Mutating a nanobody against ribosomal protein bS20

The target is the bacterial small ribosomal subunit protein bS20.

Target sequence: MPNTRSAAKRVRSSQARRLYNRSIKSRVRTLVKKFEQAVQSGEKELAVERYRAAASALDKAAAKGVVHKNLAARKKSRMATKLASLA

Starting nanobody, numbered sequentially along the chain: QVQLVESGGGLVQPGGSLRLSCAASGFLSGTTQESWVRQAPGEGFEWVSSIFGDGFTNDGDSAKGRFTTSRDDAKNTLYLQMSNLQPEDTGVYYCATIRFSPGGELPVSWGQGTQVTVSS

Predicted complex (target, then binder):
């Protein structure tokens, strides 16, 4: 039995945080994109629903240390401005 | 301790399709994410896709539009449907269960991997 399990475990543990962060950031990005698409299409009720989902994902990502709290706060503020501009 | 066994890899031609399976000994209560990860020869690990506890799925840039991740809870099995495969998709594919720990630790279980080879 080669020593690959022990070495692979350490490499995978080191990489696991990076891969987890990528998956969380990707989820945030997708939810923000869906919000922006709803705003672009003028669908106010859908945009409100998607704002809440994206904002929640940003807050959770910040709580987990995946994104900086200041980044999450700025993004939410910019999204809220876009939402408010919708008639 | 969760045990993961990948299967379904093989040799395919460019443009071909494969479905990978990941059989689990059980998904722990509190597990929030199942992921597919791959490693090309001589490269580091690349995140391919994830499915979250609420059913949300997403994928990495290289997999976008070509791979679909799903889960069959009755069988405790994760699937990766791959289409339009290209030589750059060649590598060992692993499934992983990823949990967020309140203590900041990230417990991860990995399978042994299944080889996917796309001939040019």
């Amino acid at each position: 039995m080669p020593n690959t399990r022990s070495a692979a475990k350490r490499v995978r543990s080191s990489q696991a945080r990076r891969l987890y962060n990528r998956s969380i950031k990707s989820r945030v990005r997708t939810l923000v994109k869906k919000f922006e698409q709803a705003v672009q299409s003028g669908e106010k009720e859908l945009a409100v629903e998607r704002y809440r989902a994206a904002a929640s994902a940003l807050d959770k990502a910040a709580a987990k240390g995946v994104v900086h709290k200041n980044l999450a706060a700025r993004k939410k503020s910019r999204m809220a401005t876009k939402l408010a501009s919708l008639a | 301790q969760v045990q993961l066994v990948e299967s379904g890899g093989g040799l395919v031609q460019p443009g071909g399709s494969l479905r990978l399976s990941c059989a689990a000994s059980g998904f722990l209560s509190g597990t929030t994410q199942e992921s597919w990860v791959r490693q090309a020869p001589g490269e580091g690990f690349e995140w391919v896709s994830s499915i979250f506890g609420d059913g949300f799925t997403n994928d990495g840039d290289s997999a976008k539009g070509r791979f679909t991740t799903s889960r069959d809870d009755a069988k405790n099995t994760l699937y990766l449907q791959m289409s339009n495969l290209q030589p750059e998709d060649t590598g060992v594919y692993y499934c992983a269960t990823i949990r967020f720990s309140p203590g900041g630790e990230l417990p991860v279980s990995w399978g042994q991997g299944t080889q996917v080879t796309v001939s040019s």

All structures and binding effects here are computed, and however believable they seem, none has been measured.

1. The first design combines Ile98 to Leu, Phe100 to Ser and Gly104 to Phe in the nanobody's CDR3. Predicted binding is essentially unchanged, so the starting design stays. Positions 98 and 100 still lie against target Tyr20, but the small serine no longer reaches target Lys64, and position 104 trades a backbone hydrogen bond to target Arg17 for a glancing contact.

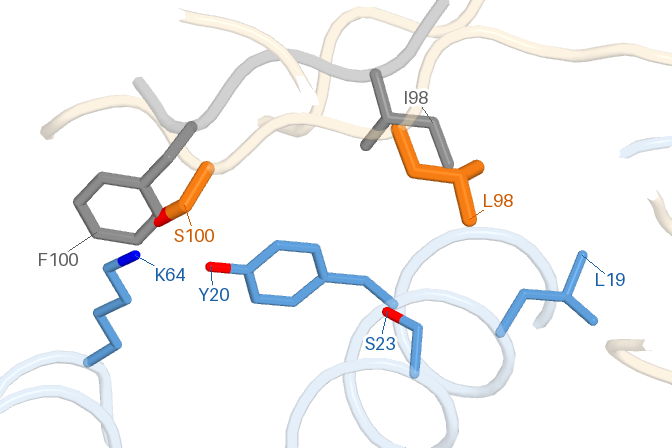
Phe100 to Ser and Ile98 to Leu, with old side chains gray, new ones orange, and target Leu19, Tyr20, Ser23 and Lys64 blue. The close-ups each come from a single predicted structure, whose polar contacts are dashed; only those that persist from model to model count as bonds in the text.

2. Glu105 to Ile and Leu106 to Ile, both in CDR3, give a predicted loss. Leu106 rests against target Arg17 and Tyr20, whereas Ile106 finds no lasting partner. The nanobody sits differently, and position 105 goes from grazing target Arg17 to lying on target Val11. Isoleucine branches closer to the backbone than leucine and may fit poorly at 106, though either mutation could be responsible.

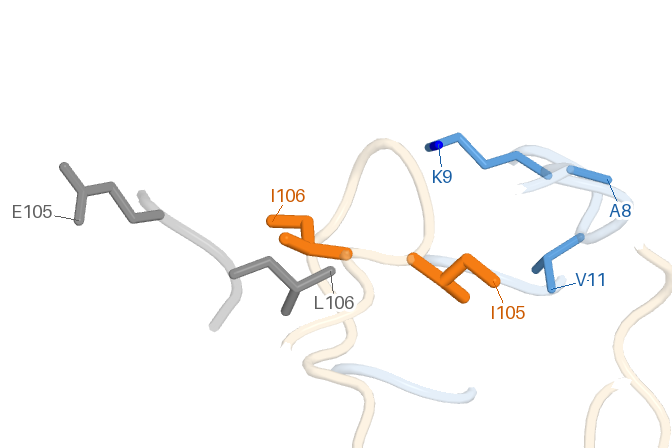
Leu106 to Ile and Glu105 to Ile near target Ala8, Lys9 and Val11, with the old binder laid onto the new pose.

3. With Gln33 to Leu in CDR1, predicted binding is reduced. Glutamine touches target Tyr20 and hydrogen-bonds to target Ser23; leucine touches both but cannot make that bond. The nanobody shifts, and its Ser50 bonds to the serine instead. Hydrogen bonds to target Arg18 and Ser26 disappear, and the nanobody's Lys64 approaches the similarly charged target Arg29, so the cost may lie in the rearrangement.

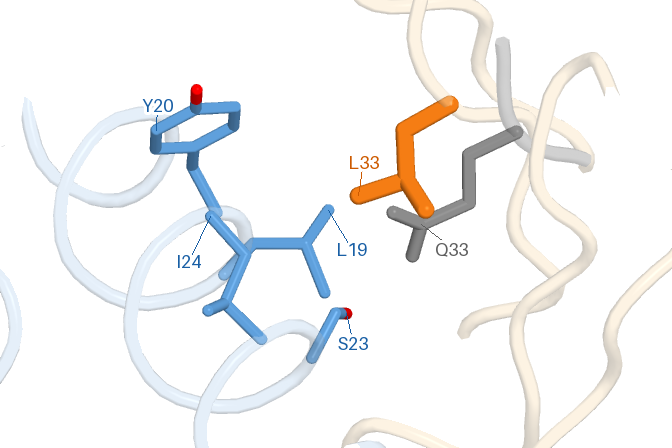
Gln33 to Leu beside target Leu19, Tyr20, Ser23 and Ile24.

4. Ser101 to Leu in CDR3 leaves predicted binding about the same. Neither side chain holds a contact with the target, so the added hydrophobic surface appears to go unused.

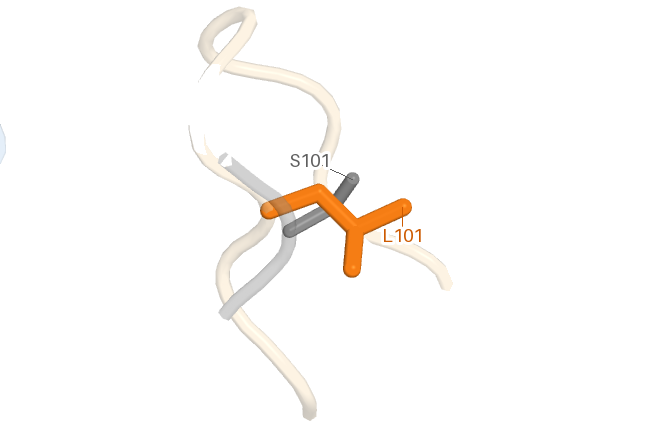
Ser101 to Leu, with no target residue close enough to draw.

5. Next come Ser50 to Asp and Phe56 to Trp in CDR2, with Ile98 to Thr. The predicted loss is large, and the nanobody cannot be placed reliably. Beforehand, Ser50 brushes target Ser23, Phe56 covers target Arg27, Thr30 and Leu31, and Ile98 meets target Tyr20. A buried charge, an oversized ring or weaker hydrophobic packing could each be at fault.

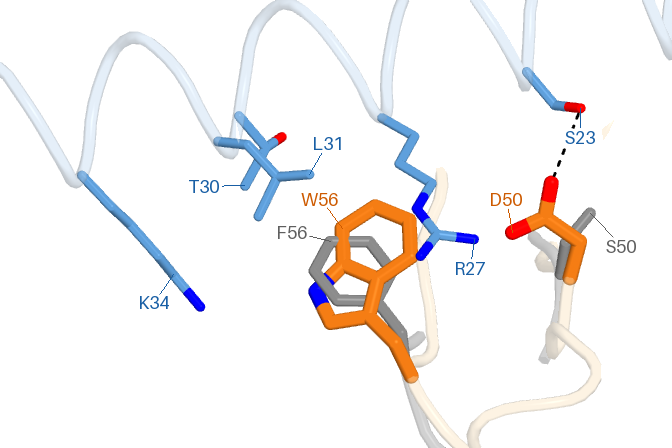
Phe56 to Trp and Ser50 to Asp, with target Ser23, Arg27, Thr30 and Leu31.

6. This design makes Phe52 to Tyr and Asn58 to Asp in CDR2, plus Val108 to Ile in CDR3. Predicted binding is greatly reduced, with no dependable binding geometry. The mutations look conservative, but all alter contact residues: Phe52 lies on target Ile24 and Arg27, Asn58 hydrogen-bonds to target Ser26 and the Ser23 backbone, and Val108 meets target Ala16. Aspartate lacks asparagine's side-chain hydrogen-bond donor, which is one possible cause.

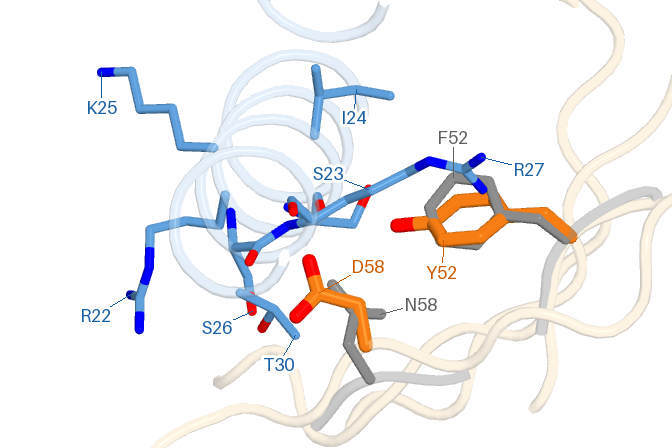
Phe52 to Tyr and Asn58 to Asp laid onto the earlier pose, near target Ser23, Ile24, Ser26 and Arg27.

7. Asp59 to Glu in CDR2 improves predicted binding, making this the best design so far. The side chain keeps its charge and grows by one carbon, yet either version only skims target Ser26. Framework Phe45 picks up a contact with target Leu19, but nothing at position 59 itself explains the gain.

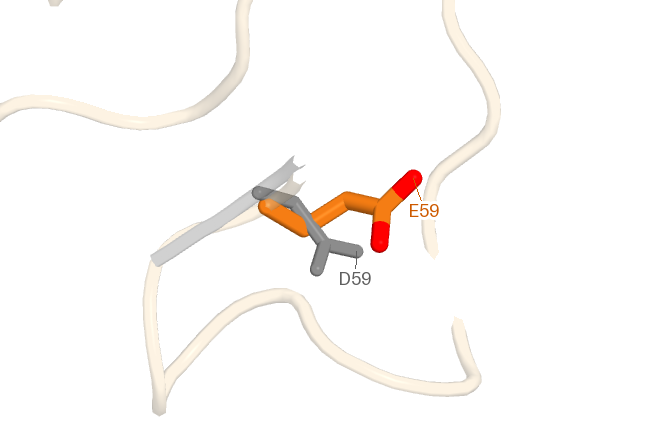
Asp59 to Glu, with no target residue within drawing range.

8. Gln33 to Leu is tried on the Glu59 design, and predicted binding is again reduced. The hydrogen bond to target Ser23 passes from position 33 to Ser50 as the nanobody moves. Despite some new packing, Phe45 loses both its backbone bond to target Arg18 and its contact with target Leu19, which may outweigh the additions.

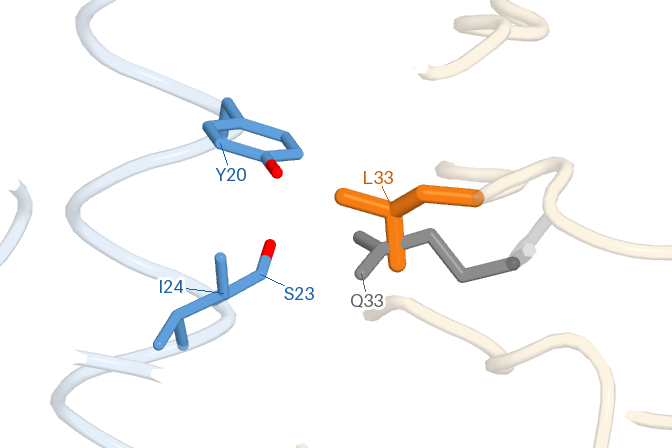
Gln33 to Leu with target Tyr20, Ser23 and Ile24.

9. Ser101 to Leu, now alongside Glu59, makes no real difference to predicted binding and is not kept. Neighbouring Phe100 gains packing against target Tyr20, but position 101 has no stable partner before or after.

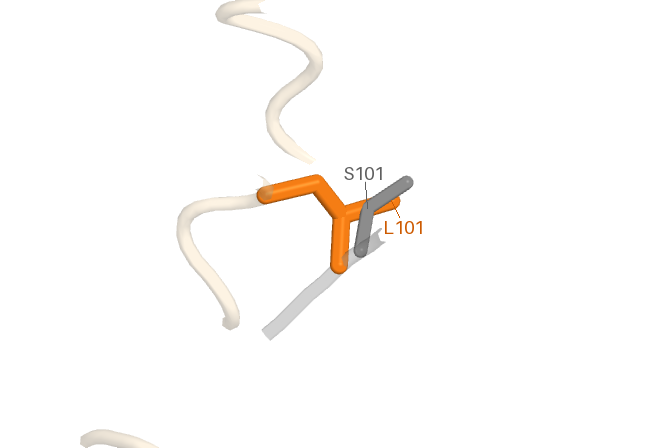
Ser101 to Leu, with no target residue near enough to show.

10. Glu105 to Gly and Val108 to Ser together bring a predicted gain, and both join Glu59 in the best design so far. Glu105 has no lasting contact, and Gly105 only grazes target Arg17 and Tyr20. Ser108 gives up valine's contact with target Ala16. Direct contacts hardly explain the result, although glycine's flexibility might let CDR3 settle more comfortably.

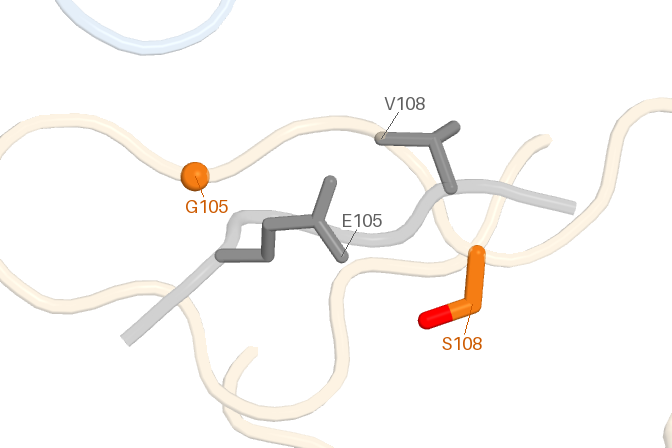
Glu105 to Gly and Val108 to Ser, with the old binder laid onto the new pose and no target residue in range.

11. After Glu34 to Met in CDR1, predicted binding is effectively unchanged, so glutamate stays. Neither residue engages the target, which may be why removing the charge matters so little.

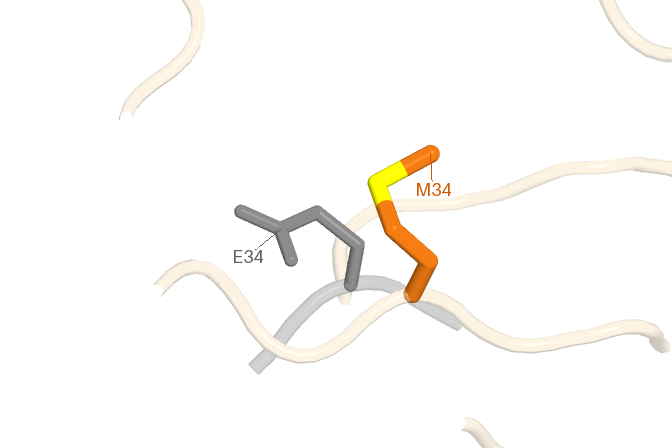
Glu34 to Met, with no target residue close enough to appear.

12. Asn58 to Val on its own reduces predicted binding. Asparagine's hydrogen bonds to target Ser26 and the Ser23 backbone give way to nonpolar contact with target Ser26 and Arg27. In this setting, the packing apparently does not repay the lost bonds.

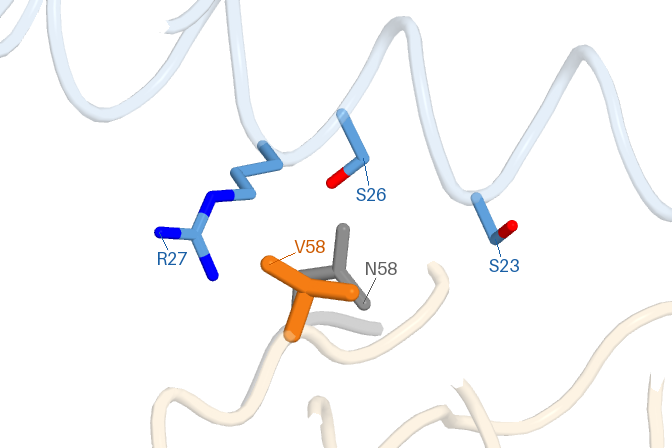
Asn58 to Val beside target Ser23, Ser26 and Arg27.

13. Gln33 to Arg, Phe52 to Leu and Gly104 to Glu produce a large predicted loss, leaving the nanobody's placement uncertain. The original residues supply a hydrogen bond to target Ser23, a ring against target Ile24 and Arg27, and a backbone bond to target Arg17, respectively. Disturbing contacts in all three loops may be too much, but the effects cannot be separated.

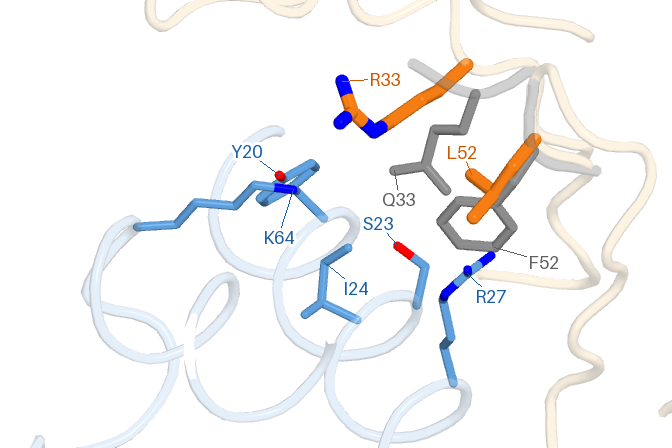
Gln33 to Arg and Phe52 to Leu laid onto the earlier pose, with target Tyr20, Ser23, Ile24 and Arg27.

14. Phe56 to Leu is combined with Gly103 to Arg and Gly104 to Ser. Predicted binding stays about level, and none is carried forward. Leucine reaches target Arg27, Thr30 and Leu31 just as phenylalanine does, suggesting that this patch does not require a ring. Both glycines' backbone bonds to target Arg17 vanish, along with some packing elsewhere, while Asn58 rearranges and bonds to target Thr30, perhaps compensating.

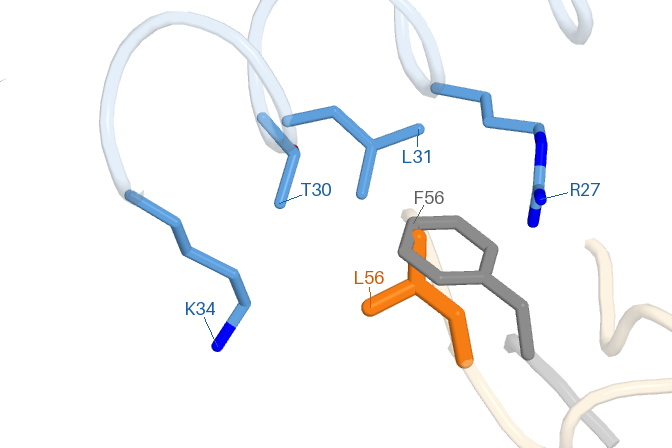
Phe56 to Leu with target Arg27, Thr30, Leu31 and Lys34.

15. Leu28 to Ile in CDR1 and Thr57 to Val in CDR2 result in a predicted loss. Neither position has a steady contact with the target in either design. Asn58 exchanges its bond to the target Ser23 backbone for bonds to target Thr30 and the Ser26 backbone. The same exchange comes without a net penalty in design 14, so the cause is unclear.

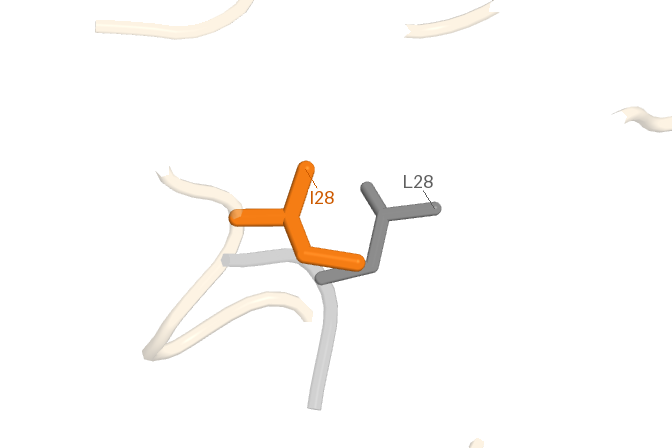
Leu28 to Ile, with no target residue near enough to draw.

16. This design brings together Gln33 to Leu, Gly53 to Arg and Asn58 to Val. Predicted binding is improved, and it becomes the best design so far. Positions 33 and 58 trade hydrogen bonds for packing: Leu33 lies on target Tyr20 and Ser23, and Val58 on target Ser23, Ser26 and Arg27. As the nanobody shifts, Ser50 bonds to target Ser23, Phe52 closes against that serine, and Ile98 reaches target Ala16, though Phe45 and Trp47 lose some contact. Leu33 and Val58 each give a predicted loss alone, so they may suit the shifted arrangement jointly. Arg53 has no lasting contact, but an indirect contribution cannot be excluded.

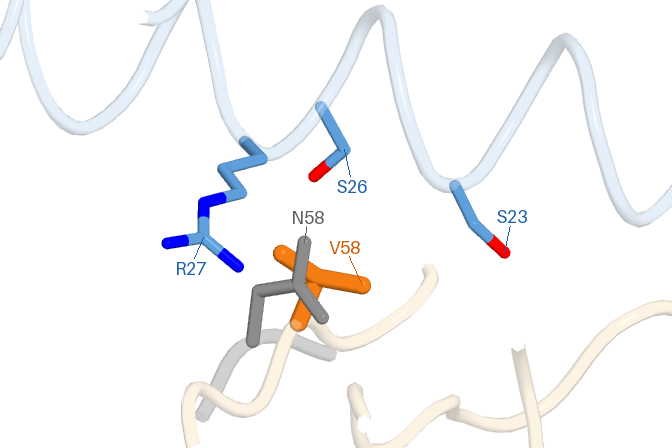
Asn58 to Val with target Ser23, Ser26 and Arg27.

17. With Phe52 to His and Ser108 to Asp, predicted binding is sharply reduced and no trustworthy pose emerges. Phe52 spans target Ser23, Ile24 and Arg27, a surface that the smaller, more polar histidine probably covers less well. Aspartate also adds a charge where Ser108 lightly touches target Arg12 and Ala16, so it may share the blame.

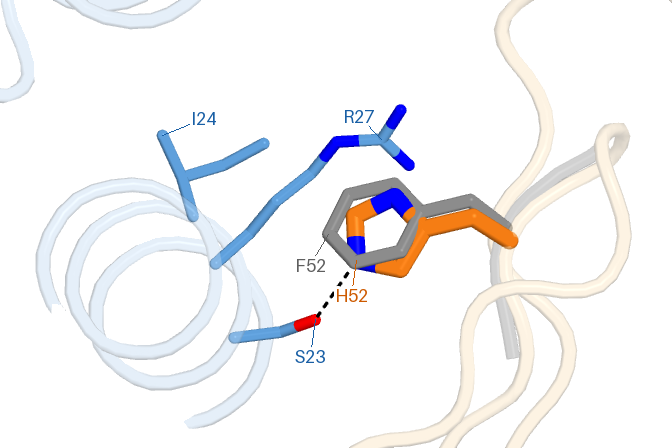
Phe52 to His near target Ser23, Ile24 and Arg27.

18. Leu33 to Asp with Ile98 to Pro gives a large predicted loss. Asp33 hydrogen-bonds to target Tyr20 but leaves target Ser23, while Pro98 keeps target Tyr20 and drops Ala16 and Leu19. The nanobody moves, and Ser50 loses its bond to target Ser23. Partly burying a charge and constraining the CDR3 backbone plausibly cost more than the new bond returns.

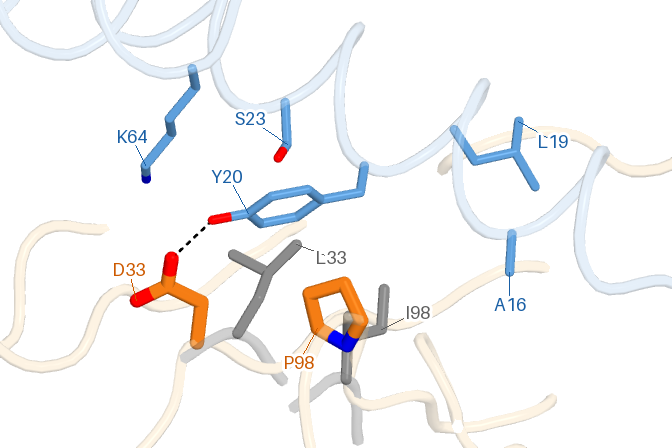
Leu33 to Asp and Ile98 to Pro, with target Ala16, Leu19, Tyr20 and Ser23.

The best design overall is design 16, whose predicted binding is greatly improved over the start and whose interface is modelled with confidence. It carries Gln33 to Leu, Gly53 to Arg, Asn58 to Val, Asp59 to Glu, Glu105 to Gly and Val108 to Ser.

Final sequence: QVQLVESGGGLVQPGGSLRLSCAASGFLSGTTLESWVRQAPGEGFEWVSSIFRDGFTVEGDSAKGRFTTSRDDAKNTLYLQMSNLQPEDTGVYYCATIRFSPGGGLPSSWGQGTQVTVSS

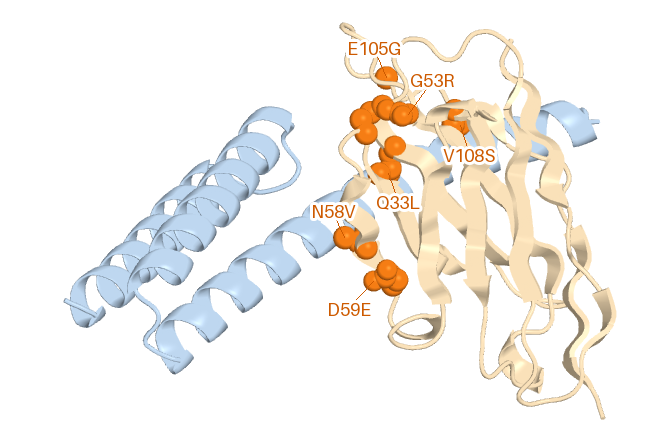
The whole final complex, with the target pale blue, the nanobody pale orange and side chains that differ from the start as orange spheres.

The predictions favor a largely hydrophobic binder surface laid along the target's helical stretch from Val11 to Leu31. Framework Val37, Trp47 and Trp110 gather around target Leu19, and Phe45 meets target Val11. The aliphatic Ile98 and Leu106 cover target Ala16 and Tyr20. Further along, Phe52 and a hydrophobic residue at 56 (Phe, or apparently Leu) flank target Arg27, whose charge pairs with the nanobody's Asp54.

Around target Ser23, the favored arrangement has Leu33 and Val58 packing while Ser50 supplies the hydrogen bond. Those two mutations are best taken as a set with Arg53. Glu59 and the Gly105 and Ser108 pair are also favored despite little direct contact, whereas hydrophobic residues at 34 or 101 add nothing evident. The predictions argue against Leu33 or Val58 alone, and against combinations that put a charge at 33, 50 or 58, replace Phe52 or Leu106, or place Thr or Pro at 98, although those designs do not isolate any single mutation.